The starting design is a 64-residue minibinder aimed at a HEPN domain-containing protein from Legionella. It has three helices and a loop at each end, and it sits mainly across target helices.

Target sequence: MKNQKKGRGFHMDRRYLSPLELLGIATQHAYTADYMLQQIANGMYRGGETIAVFSPITSLMYVAFQLTFKAYCLHDHRPIKEYKNLMELVELNSHLGLSSNDIFLLKTLSRQQVFNKGVDYDLWENQQQLHVFCEEIISLYERVQSMMPLELQSDYQE
Starting design: KLRRPKSKDLAQVVKELLKELLNNKISTKDAIKKLGEIYKEMNPDDGDDLATDIIKFFKIMIKD

A model of the two together, with the target as the first chain:
Amino acid sequence: MKNQKKGRGFHMDRRYLSPLELLGIATQHAYTADYMLQQIANGMYRGGETIAVFSPITSLMYVAFQLTFKAYCLHDHRPIKEYKNLMELVELNSHLGLSSNDIFLLKTLSRQQVFNKGVDYDLWENQQQLHVFCEEIISLYERVQSMMPLELQSDYQE
Amino acid sequence: KLRRPKSKDLAQVVKELLKELLNNKISTKDAIKKLGEIYKEMNPDDGDDLATDIIKFFKIMIKD
């Protein structure tokens, strides 16, 4: 019996990366998403209004949150031996005290990620709603990032 | 404001690729390849999907 191919998708099993390495990757994704959103806001986008322009922003933020919550778990000496999706990692981090609105935003991000993979549901009435959502999601990441344990903050305190 | 990592700045690579695409210094195909190689170092299991999404963003942003 032979394997058919390498898997592809949002599988983020990096059990051998340290919490610091995971956070480095996560912050690069979030910073890139923020940069891309700023280009849209600054008028670089002049085409038709579709969700396609925001799709990579939500994909980058999904990865940013997923790796961050995994890093926090690993820092707390709670090994993650198998792939976990974003909402599973959020549940494992319930002690962070995220509000019900924060949880709703993360659930919406998870549904948007499924939509980006070809699920034919219209989550958004217009581009402005999705734009505001991206802003809120990036703002939420800033708040989650501010919850970083002090031991992990050494790379960000100059 | 989001904290900035000191090393390996994916956002800087994305900025450079966008500028090169806007100035016709690189093809879309070559940009996908370059970003995909860099991103696979950071995300070996999921790099192709996210790199494709990022380049799709560039195609939309530079269209006409």
């Amino acid at each position: 019996m032979k394997n058919q191919k390498k898997g592809r998708g949002f599988h983020m099993d990096r059990r051998y990366l340290s919490p610091l390495e995971l956070l480095g990757i996560a912050t690069q994704h979030a910073y890139t998403a923020d940069y891309m959103l700023q280009q849209i806001a600054n008028g670089m986008y002049r085409g038709g209004e579709t969700i396609a322009v925001f799709s990579p922003i939500t994909s980058l933020m999904y990865v940013a949150f997923q790796l961050t919550f995994k890093a926090y778990c690993l820092h707390d000496h709670r090994p993650i031996k198998e792939y976990k999706n974003l909402m599973e990692l959020v549940e494992l981090n319930s002690h962070l005290g995220l509000s019900s609105n924060d949880i709703f935003l993360l659930k919406t991000l998870s549904r948007q990620q499924v939509f980006n993979k070809g699920v034919d549901y219209d989550l958004w009435e217009n581009q402005q709603q999705l734009h505001v959502f991206c802003e809120e999601i990036i703002s939420l990441y800033e708040r989650v990032q501010s919850m970083m344990p002090l031991e992990l903050q050494s790379d960000y305190q100059e | 404001k989001l904290r900035r990592p000191k090393s390996k700045d994916l956002a800087q690579v994305v900025k450079e690729l966008l500028k090169e695409l806007l100035n016709n210094k690189i093809s879309t195909k070559d940009a996908i390849k370059k970003l995909g190689e860099i991103y696979k170092e950071m995300n070996p299991d999921d790099g192709d999907d996210l790199a494709t999404d990022i380049i799709k963003f560039f195609k939309i942003m530079i269209k006409d």

Nothing here has been tested at the bench: the structures and the binding outcomes are all computed predictions. Each candidate below carries replacements made on the best design so far, called the parent, and becomes the new parent only if it is predicted to bind better.

In the starting model, the binder's N-terminal loop lies along one edge of the site. Its Leu2 packs against target residues Ala30, Asp34, Ile138, Tyr141 and Glu142, while Arg3 reaches Gln145 and Tyr156, and Arg4 hydrogen-bonds Tyr31. Helix 1 continues over Gln28, Tyr31, Thr32 and Tyr35. From helix 2, Tyr39 meets His29 and Met42 meets Ile25 and Gln28. Helix 3 supplies a salt bridge from Asp49 to Lys117 and a largely nonpolar face, in which Phe57, Ile60 and Met61 cover Met36, Ile40, Met44, Tyr45, Val53 and Pro56.

The first candidate is Lys6Ser/Ala11Lys. In the parent, Lys6 in the N-terminal loop only grazes target Asp155, and Ala11 on helix 1 packs against Tyr31 and Thr32. Scored computationally, the Lys6Ser/Ala11Lys variant is predicted to be inconsequential. Ser6 touches nothing steadily. Lys11 keeps Tyr31, exchanges its packing on Thr32 for Tyr35, and retains the backbone hydrogen bond to Thr32. The longer side chain probably offsets some of the contact lost in the N-terminal loop.

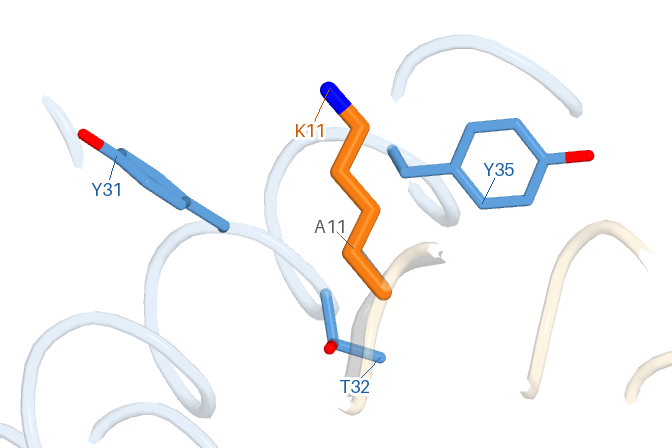
Ala11Lys beside target residues Tyr31, Thr32 and Tyr35, with the old side chain in gray, the new one in orange and the target in blue. Each close-up shows one of several predicted models, with close polar atoms joined by dashes; only those that persist from model to model count as bonds in the text.

The next candidate is Asp45Asn/Asp53Tyr. Asp45, in the loop before helix 3, has no steady partner; Asp53, on helix 3, packs on Pro56 and hydrogen-bonds Ser59. For this variant, predicted target affinity is similar to the parent's. Asn45 just reaches Arg15. Tyr53 gives up the hydrogen bond but spreads over Pro56, Ser59 and Leu60, so added aromatic surface may compensate for the lost polar contact.

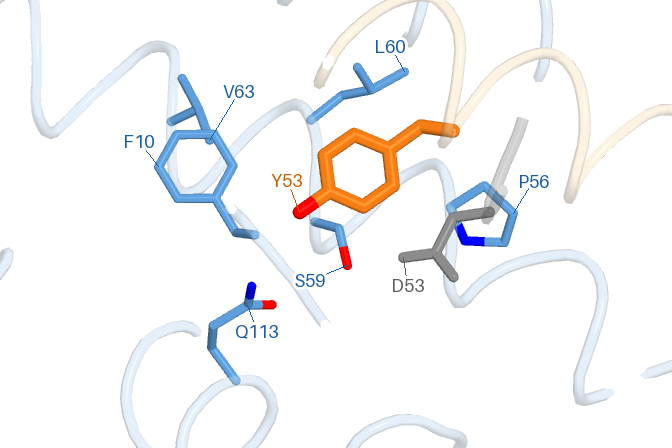
Asp53Tyr near target residues Phe10, Pro56, Ser59, Leu60, Val63 and Gln113.

Arg4Phe/Lys15Tyr follows. Arg4 hydrogen-bonds and packs against target Tyr31, and Lys15 on helix 1 lies against Tyr35. Given these replacements, the model would expect binding that is diminished. The predicted complex is too uncertain for the new contacts to be read. One plausible factor is that Phe4 cannot replace the hydrogen bond made by Arg4, but the two changes are not separated.

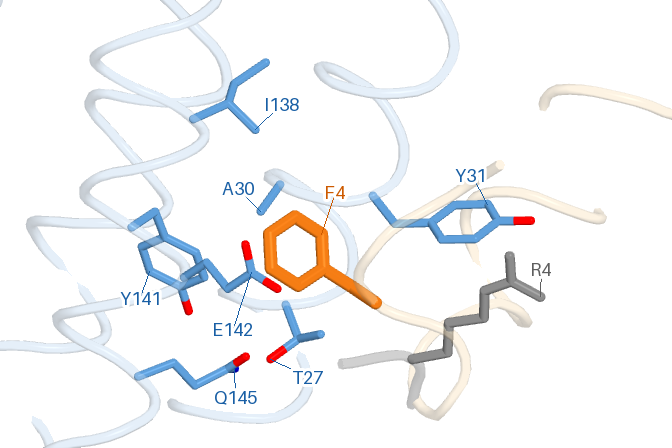
Arg4Phe with target residues Thr27, Ala30, Tyr31, Ile138, Tyr141, Glu142 and Gln145.

Glu41Thr/Phe57Trp changes one residue off the interface and one within it. Glu41 on helix 2 touches nothing on the target, whereas Phe57 on helix 3 packs against Met36, Ile40, Val53 and Pro56. The predicted effect on binding is favorable, and both replacements carry forward into a new parent. Thr41 remains without contacts. Trp57 keeps Met36, Val53 and Pro56 and takes up Gln39 in place of Ile40. Elsewhere, the side chains of Arg3 and Lys6 now hydrogen-bond the backbone of Tyr156 and Asp155. The larger aromatic ring is the likelier source of the gain, though no variant isolates it.

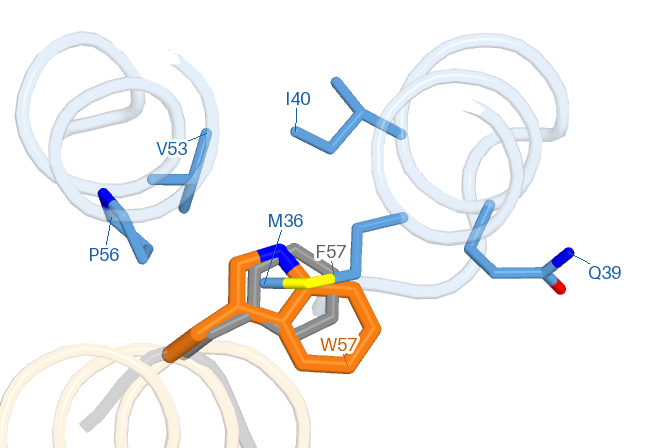
Phe57Trp among target residues Met36, Gln39, Ile40, Val53 and Pro56.

On this parent comes Lys15Phe/Leu50Ile. Lys15 still packs on Tyr35, and Leu50 on helix 3 packs on Ser59. With the two replacements, the binder appears, in the prediction, to bind the target less tightly. Phe15 stays on Tyr35 and Ile50 moves to Leu60, while the N-terminal loop rearranges, with Pro5 leaving Thr27 and Tyr31 for Tyr156. These local contacts do not clearly explain the decline.

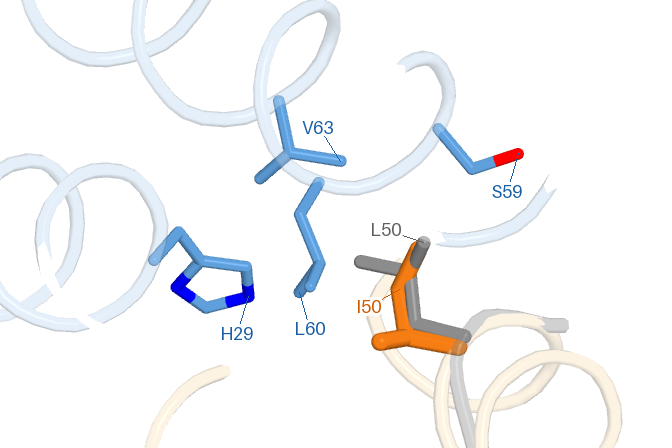
Leu50Ile near target residues His29, Ser59, Leu60 and Val63.

Lys6Asp/Asp64Glu alters both ends of the chain. Lys6 packs on Asp155 and hydrogen-bonds its backbone; Asp64, the last residue, only brushes Arg46. If these replacements are made, binding is predicted to be poorer. No reliable set of new contacts emerges. Asp6 would put a negative charge near the target's own Asp155, so repulsion is a reasonable inference. The neutral Ser6 seen earlier, in a different pairing, carries no such penalty.

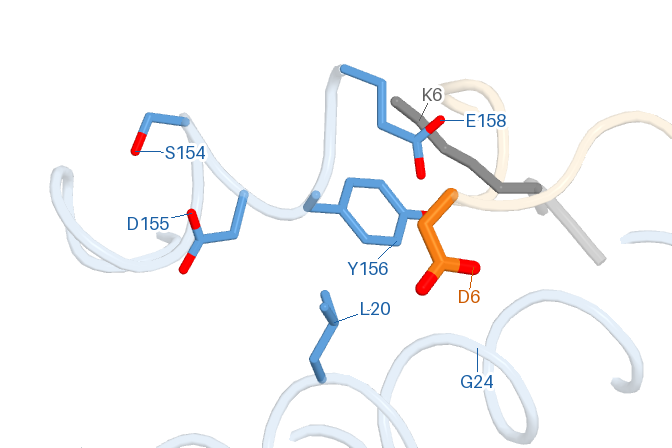
Lys6Asp near target residues Leu20, Gly24, Ser154, Asp155, Tyr156 and Glu158.

The candidate Arg3Leu/Leu10His touches the loop and the start of helix 1. Arg3 packs on Gln145 and Tyr156, with a backbone hydrogen bond to the former and a side-chain hydrogen bond to the backbone of the latter. Leu10 packs on Thr32 and has a backbone hydrogen bond to Gln28. Scored by the model, this variant is detrimental. Leu3 keeps the packing and its backbone bond but cannot hydrogen-bond through its side chain. His10 packs on Gln28 instead of Thr32. Lost polarity at position 3 may contribute, but His10 is an equally open suspect.

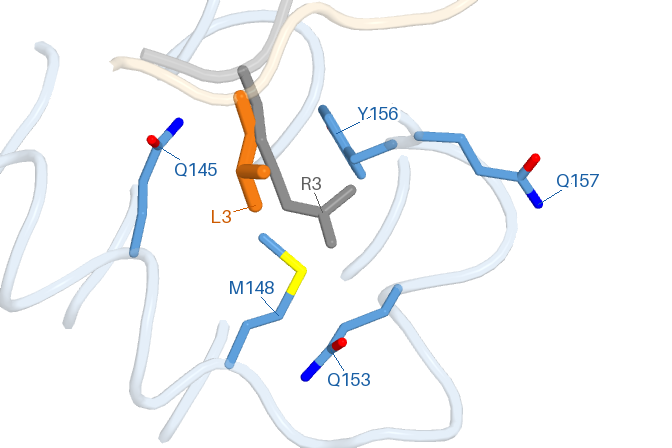
Arg3Leu beside target residues Gln145, Met148, Gln153, Tyr156 and Gln157.

In Asp9Glu/Leu22Phe, both original residues are marginal: Asp9 skims Gln28, and Leu22, at the far end of helix 1, skims Met44. Predicted target affinity is again similar to the parent's. Glu9 forms a backbone hydrogen bond to Gln28, and Phe22 packs on Met44 and Arg46. Arg3 meanwhile trades its bond to the Tyr156 backbone for one to Gln153. The extra contacts bring no predicted benefit, and the model does not show why.

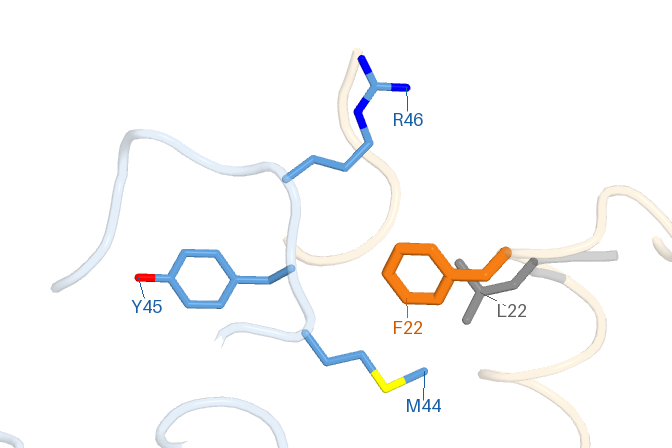
Leu22Phe with target residues Met44, Tyr45 and Arg46.

Met42Lys/Asp46Thr comes next. Met42, near the end of helix 2, packs on Gln28, while Asp46 in the following loop has no steady contact. Given this pair, the model would expect binding that is greatly diminished. It also offers no dependable placement for either new side chain. Putting a charge where a nonpolar side chain packs is the probable problem, although Asp46Thr is not ruled out.

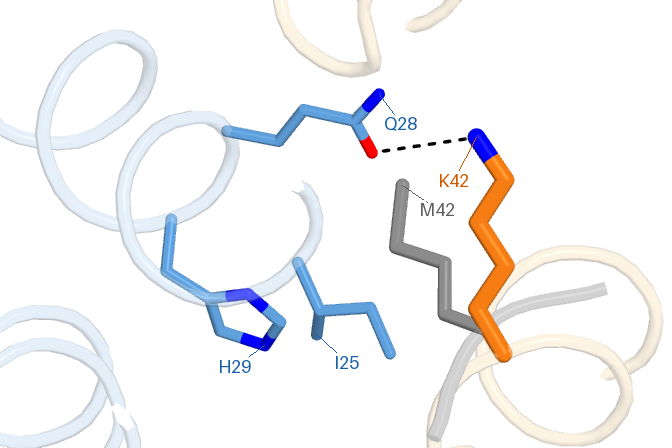
Met42Lys near target residues Ile25, Gln28 and His29.

With Pro5Ser/Asp45Glu, the loops change again. Pro5 packs on Thr27, Gln28 and Tyr31, and Asp45 now packs on Arg14 and forms a salt bridge with it. The predicted effect on binding is null. Ser5 packs on Gly24 instead, and Glu45 forms its salt bridge with Lys70. One acid replaces another at position 45, so attraction to a basic target residue is preserved, which may help explain the balance.

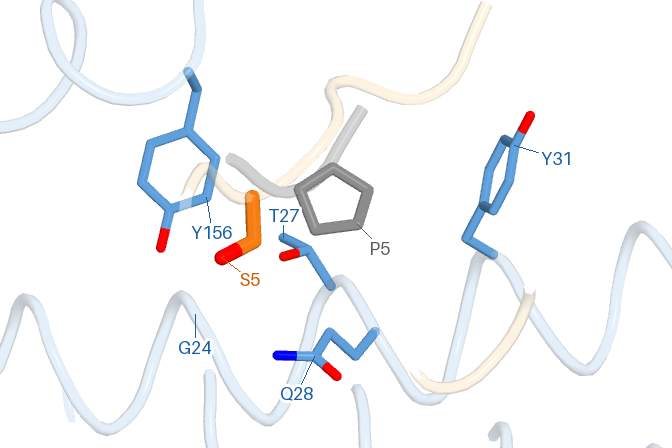
Pro5Ser among target residues Gly24, Thr27, Gln28, Tyr31 and Tyr156.

Asp9Ile/Leu10His returns to the start of helix 1, where Asp9 skims Gln28 and Leu10 packs on Thr32. With both replacements, the binder appears, by prediction, to bind less tightly. The whole pose shifts. Ile9 touches Gln28 as lightly as before, and His10 packs on Gln28 rather than Thr32. His10 has now accompanied two predicted declines, which makes it suspect, but each time it had a different partner.

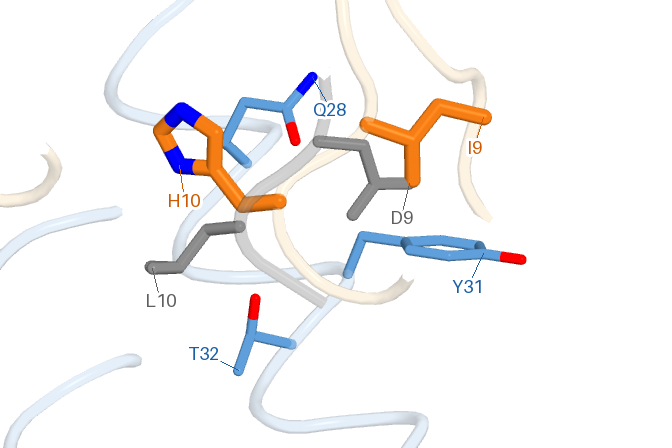
Leu10His and Asp9Ile with target residues Gln28, Tyr31 and Thr32.

Asn43Gly/Asp53Glu pairs a loop residue that grazes Ile25 with the helix 3 acid that packs on Pro56 and hydrogen-bonds Ser59. If this pair is made, binding is likely to be poorer, according to the model. Gly43 makes no steady contact. Glu53 loses Ser59 but packs on Pro56 and Lys117. Losing the Ser59 bond is not a sufficient explanation, since Tyr53 lost it earlier without a predicted penalty; the cause stays unclear.

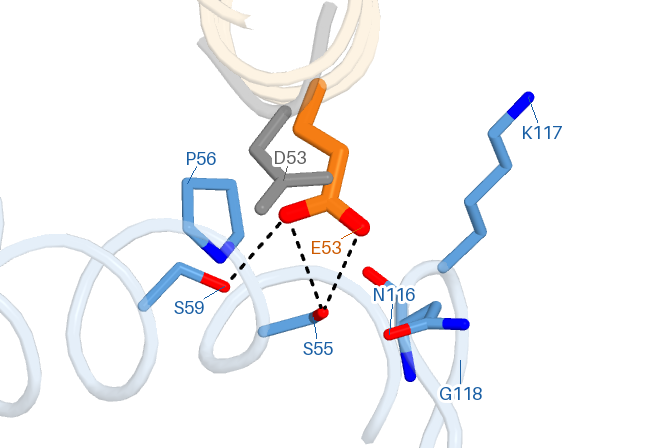
Asp53Glu near target residues Ser55, Pro56, Ser59, Asn116, Lys117 and Gly118.

The candidate Tyr39Lys/Met61Glu replaces two contact residues. Tyr39 on helix 2 packs on His29, and Met61 on helix 3 packs on Gln39, Met44 and Tyr45. Scored in the same way, the variant is predicted to be strongly detrimental. Again the modelled complex is too unsure to assign new contacts. Charged groups replace an aromatic ring and a nonpolar side chain, a likely mismatch with this surface, but the damage cannot be divided between them.

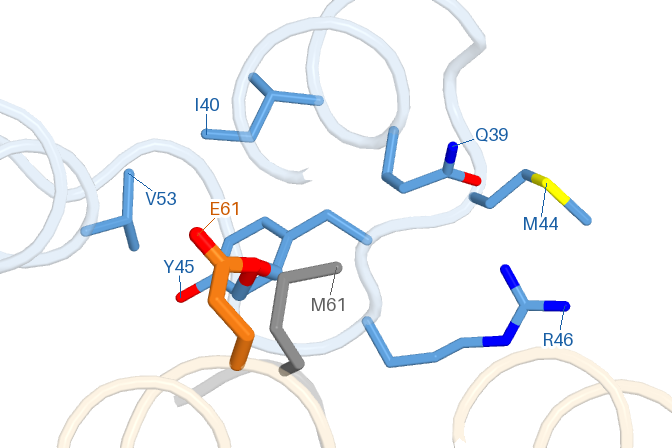
Met61Glu with target residues Gln39, Ile40, Met44, Tyr45, Arg46 and Val53.

Pro44Ile/Asp64Gln changes a loop residue that packs on Arg14 and a terminal residue that brushes Arg46. Predicted target affinity is higher than the parent's, so both replacements are kept. Ile44 leaves Arg14 and lightly touches Ile25, Val63 and Leu67; Gln64 lightly touches Arg46 and Gly47. Arg3 also packs on Gln153, and Leu10 on Gln28 and His29. A nonpolar side chain suits Ile44's new neighbors, but the share owed to Gln64 is unknown.

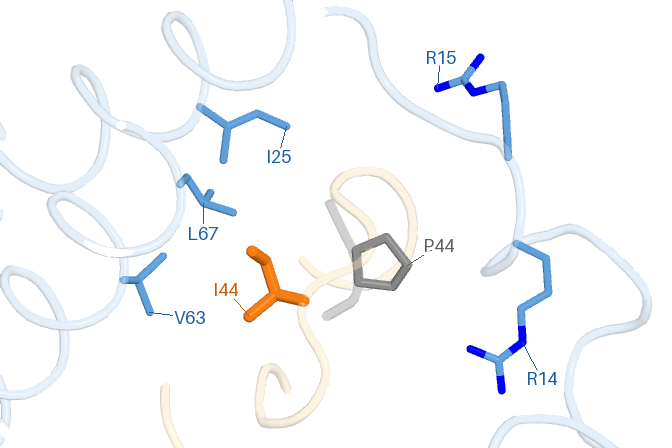
Pro44Ile near target residues Arg14, Arg15, Ile25, Val63 and Leu67.

Lys40Glu/Asp45Glu then alters two residues that have no steady target contact in this parent, one on helix 2 and one in the loop before helix 3. Given both, the model would expect binding that is greatly improved, and they join the parent. Glu40 still touches nothing, while Glu45 packs on Tyr83. Asp53 regains its hydrogen bond to Ser59, Leu50 packs on Val63, and Gln64 hydrogen-bonds the backbone of Met44. Glu45's longer side chain may help it reach Tyr83, but that contact alone hardly accounts for so large a gain. Glu45 was neutral in its earlier pairing with Ser5.

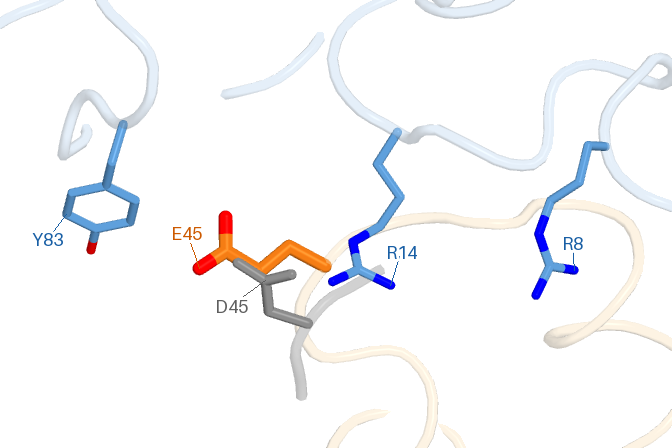
Asp45Glu with target residues Arg8, Arg14 and Tyr83.

Glu45Asp/Met61Gly reverses one of those replacements and strips a side chain from helix 3. Glu45 packs on Tyr83; Met61 packs on Gln39, Met44 and Tyr45. The predicted effect on binding is strongly unfavorable. The pose shifts, Asp45 loses Tyr83, and Gly61 keeps only a backbone-to-backbone hydrogen bond with Arg46. Loss of Met61's nonpolar side chain is a likely contributor, though the change at position 45 is mixed in.

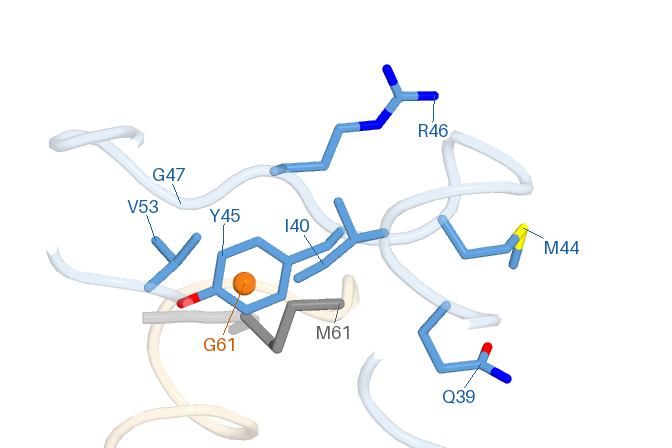
Met61Gly among target residues Gln39, Ile40, Met44, Tyr45, Arg46, Gly47 and Val53.

The best design overall is therefore the parent used for that last comparison. It carries Lys40Glu, Glu41Thr, Pro44Ile, Asp45Glu, Phe57Trp and Asp64Gln, and it is predicted to bind far better than the starting design.

Final design: KLRRPKSKDLAQVVKELLKELLNNKISTKDAIKKLGEIYETMNIEDGDDLATDIIKWFKIMIKQ

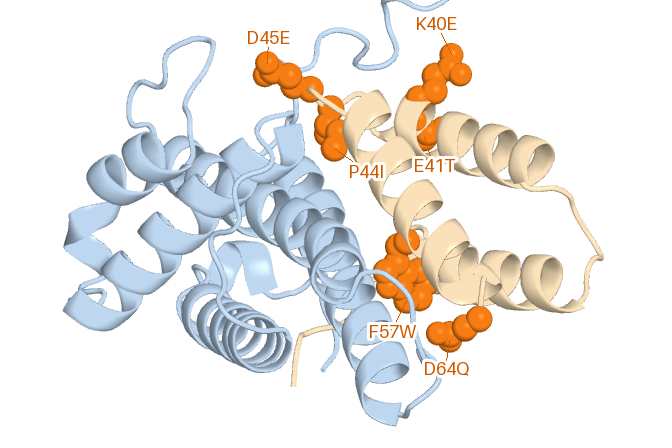
The whole final complex, with the target in pale blue, the binder in pale orange and the side chains that differ from the start as orange spheres.

For this target, the predictions favor a broad nonpolar and aromatic face on the binder's helix 3. Trp57 covers Met36, Gln39, Val53 and Pro56, Ile60 fills in around Tyr45, Ala52 and Val53, and Met61 covers Gln39, Met44 and Tyr45. Position 61 has the most consistent evidence: both glutamate and glycine there accompany large predicted losses, albeit with other changes present. Met42 and Tyr39, near Ile25 and His29, also appear to need nonpolar and aromatic character respectively, and lysine is best avoided at either. Ile44 seems to suit the nearby nonpolar patch.

Polar contacts matter around that core. At the N-terminal loop, Arg3, Arg4 and Lys6 are worth keeping, and a negative charge at position 6 looks unwise beside Asp155. Leucine is the safer choice at position 10, since histidine appears only in weakened candidates. Asp53 can pair with Ser59; tyrosine is tolerated there in one pairing, while glutamate appears in a poorer one. Glu45 belongs to the best design, but its value seems to depend on context, and its effect is never separated from that of Glu40. Leu2, Asp49 and Ile60 make sensible contacts in the model, yet none is varied, so their importance remains an inference from structure alone.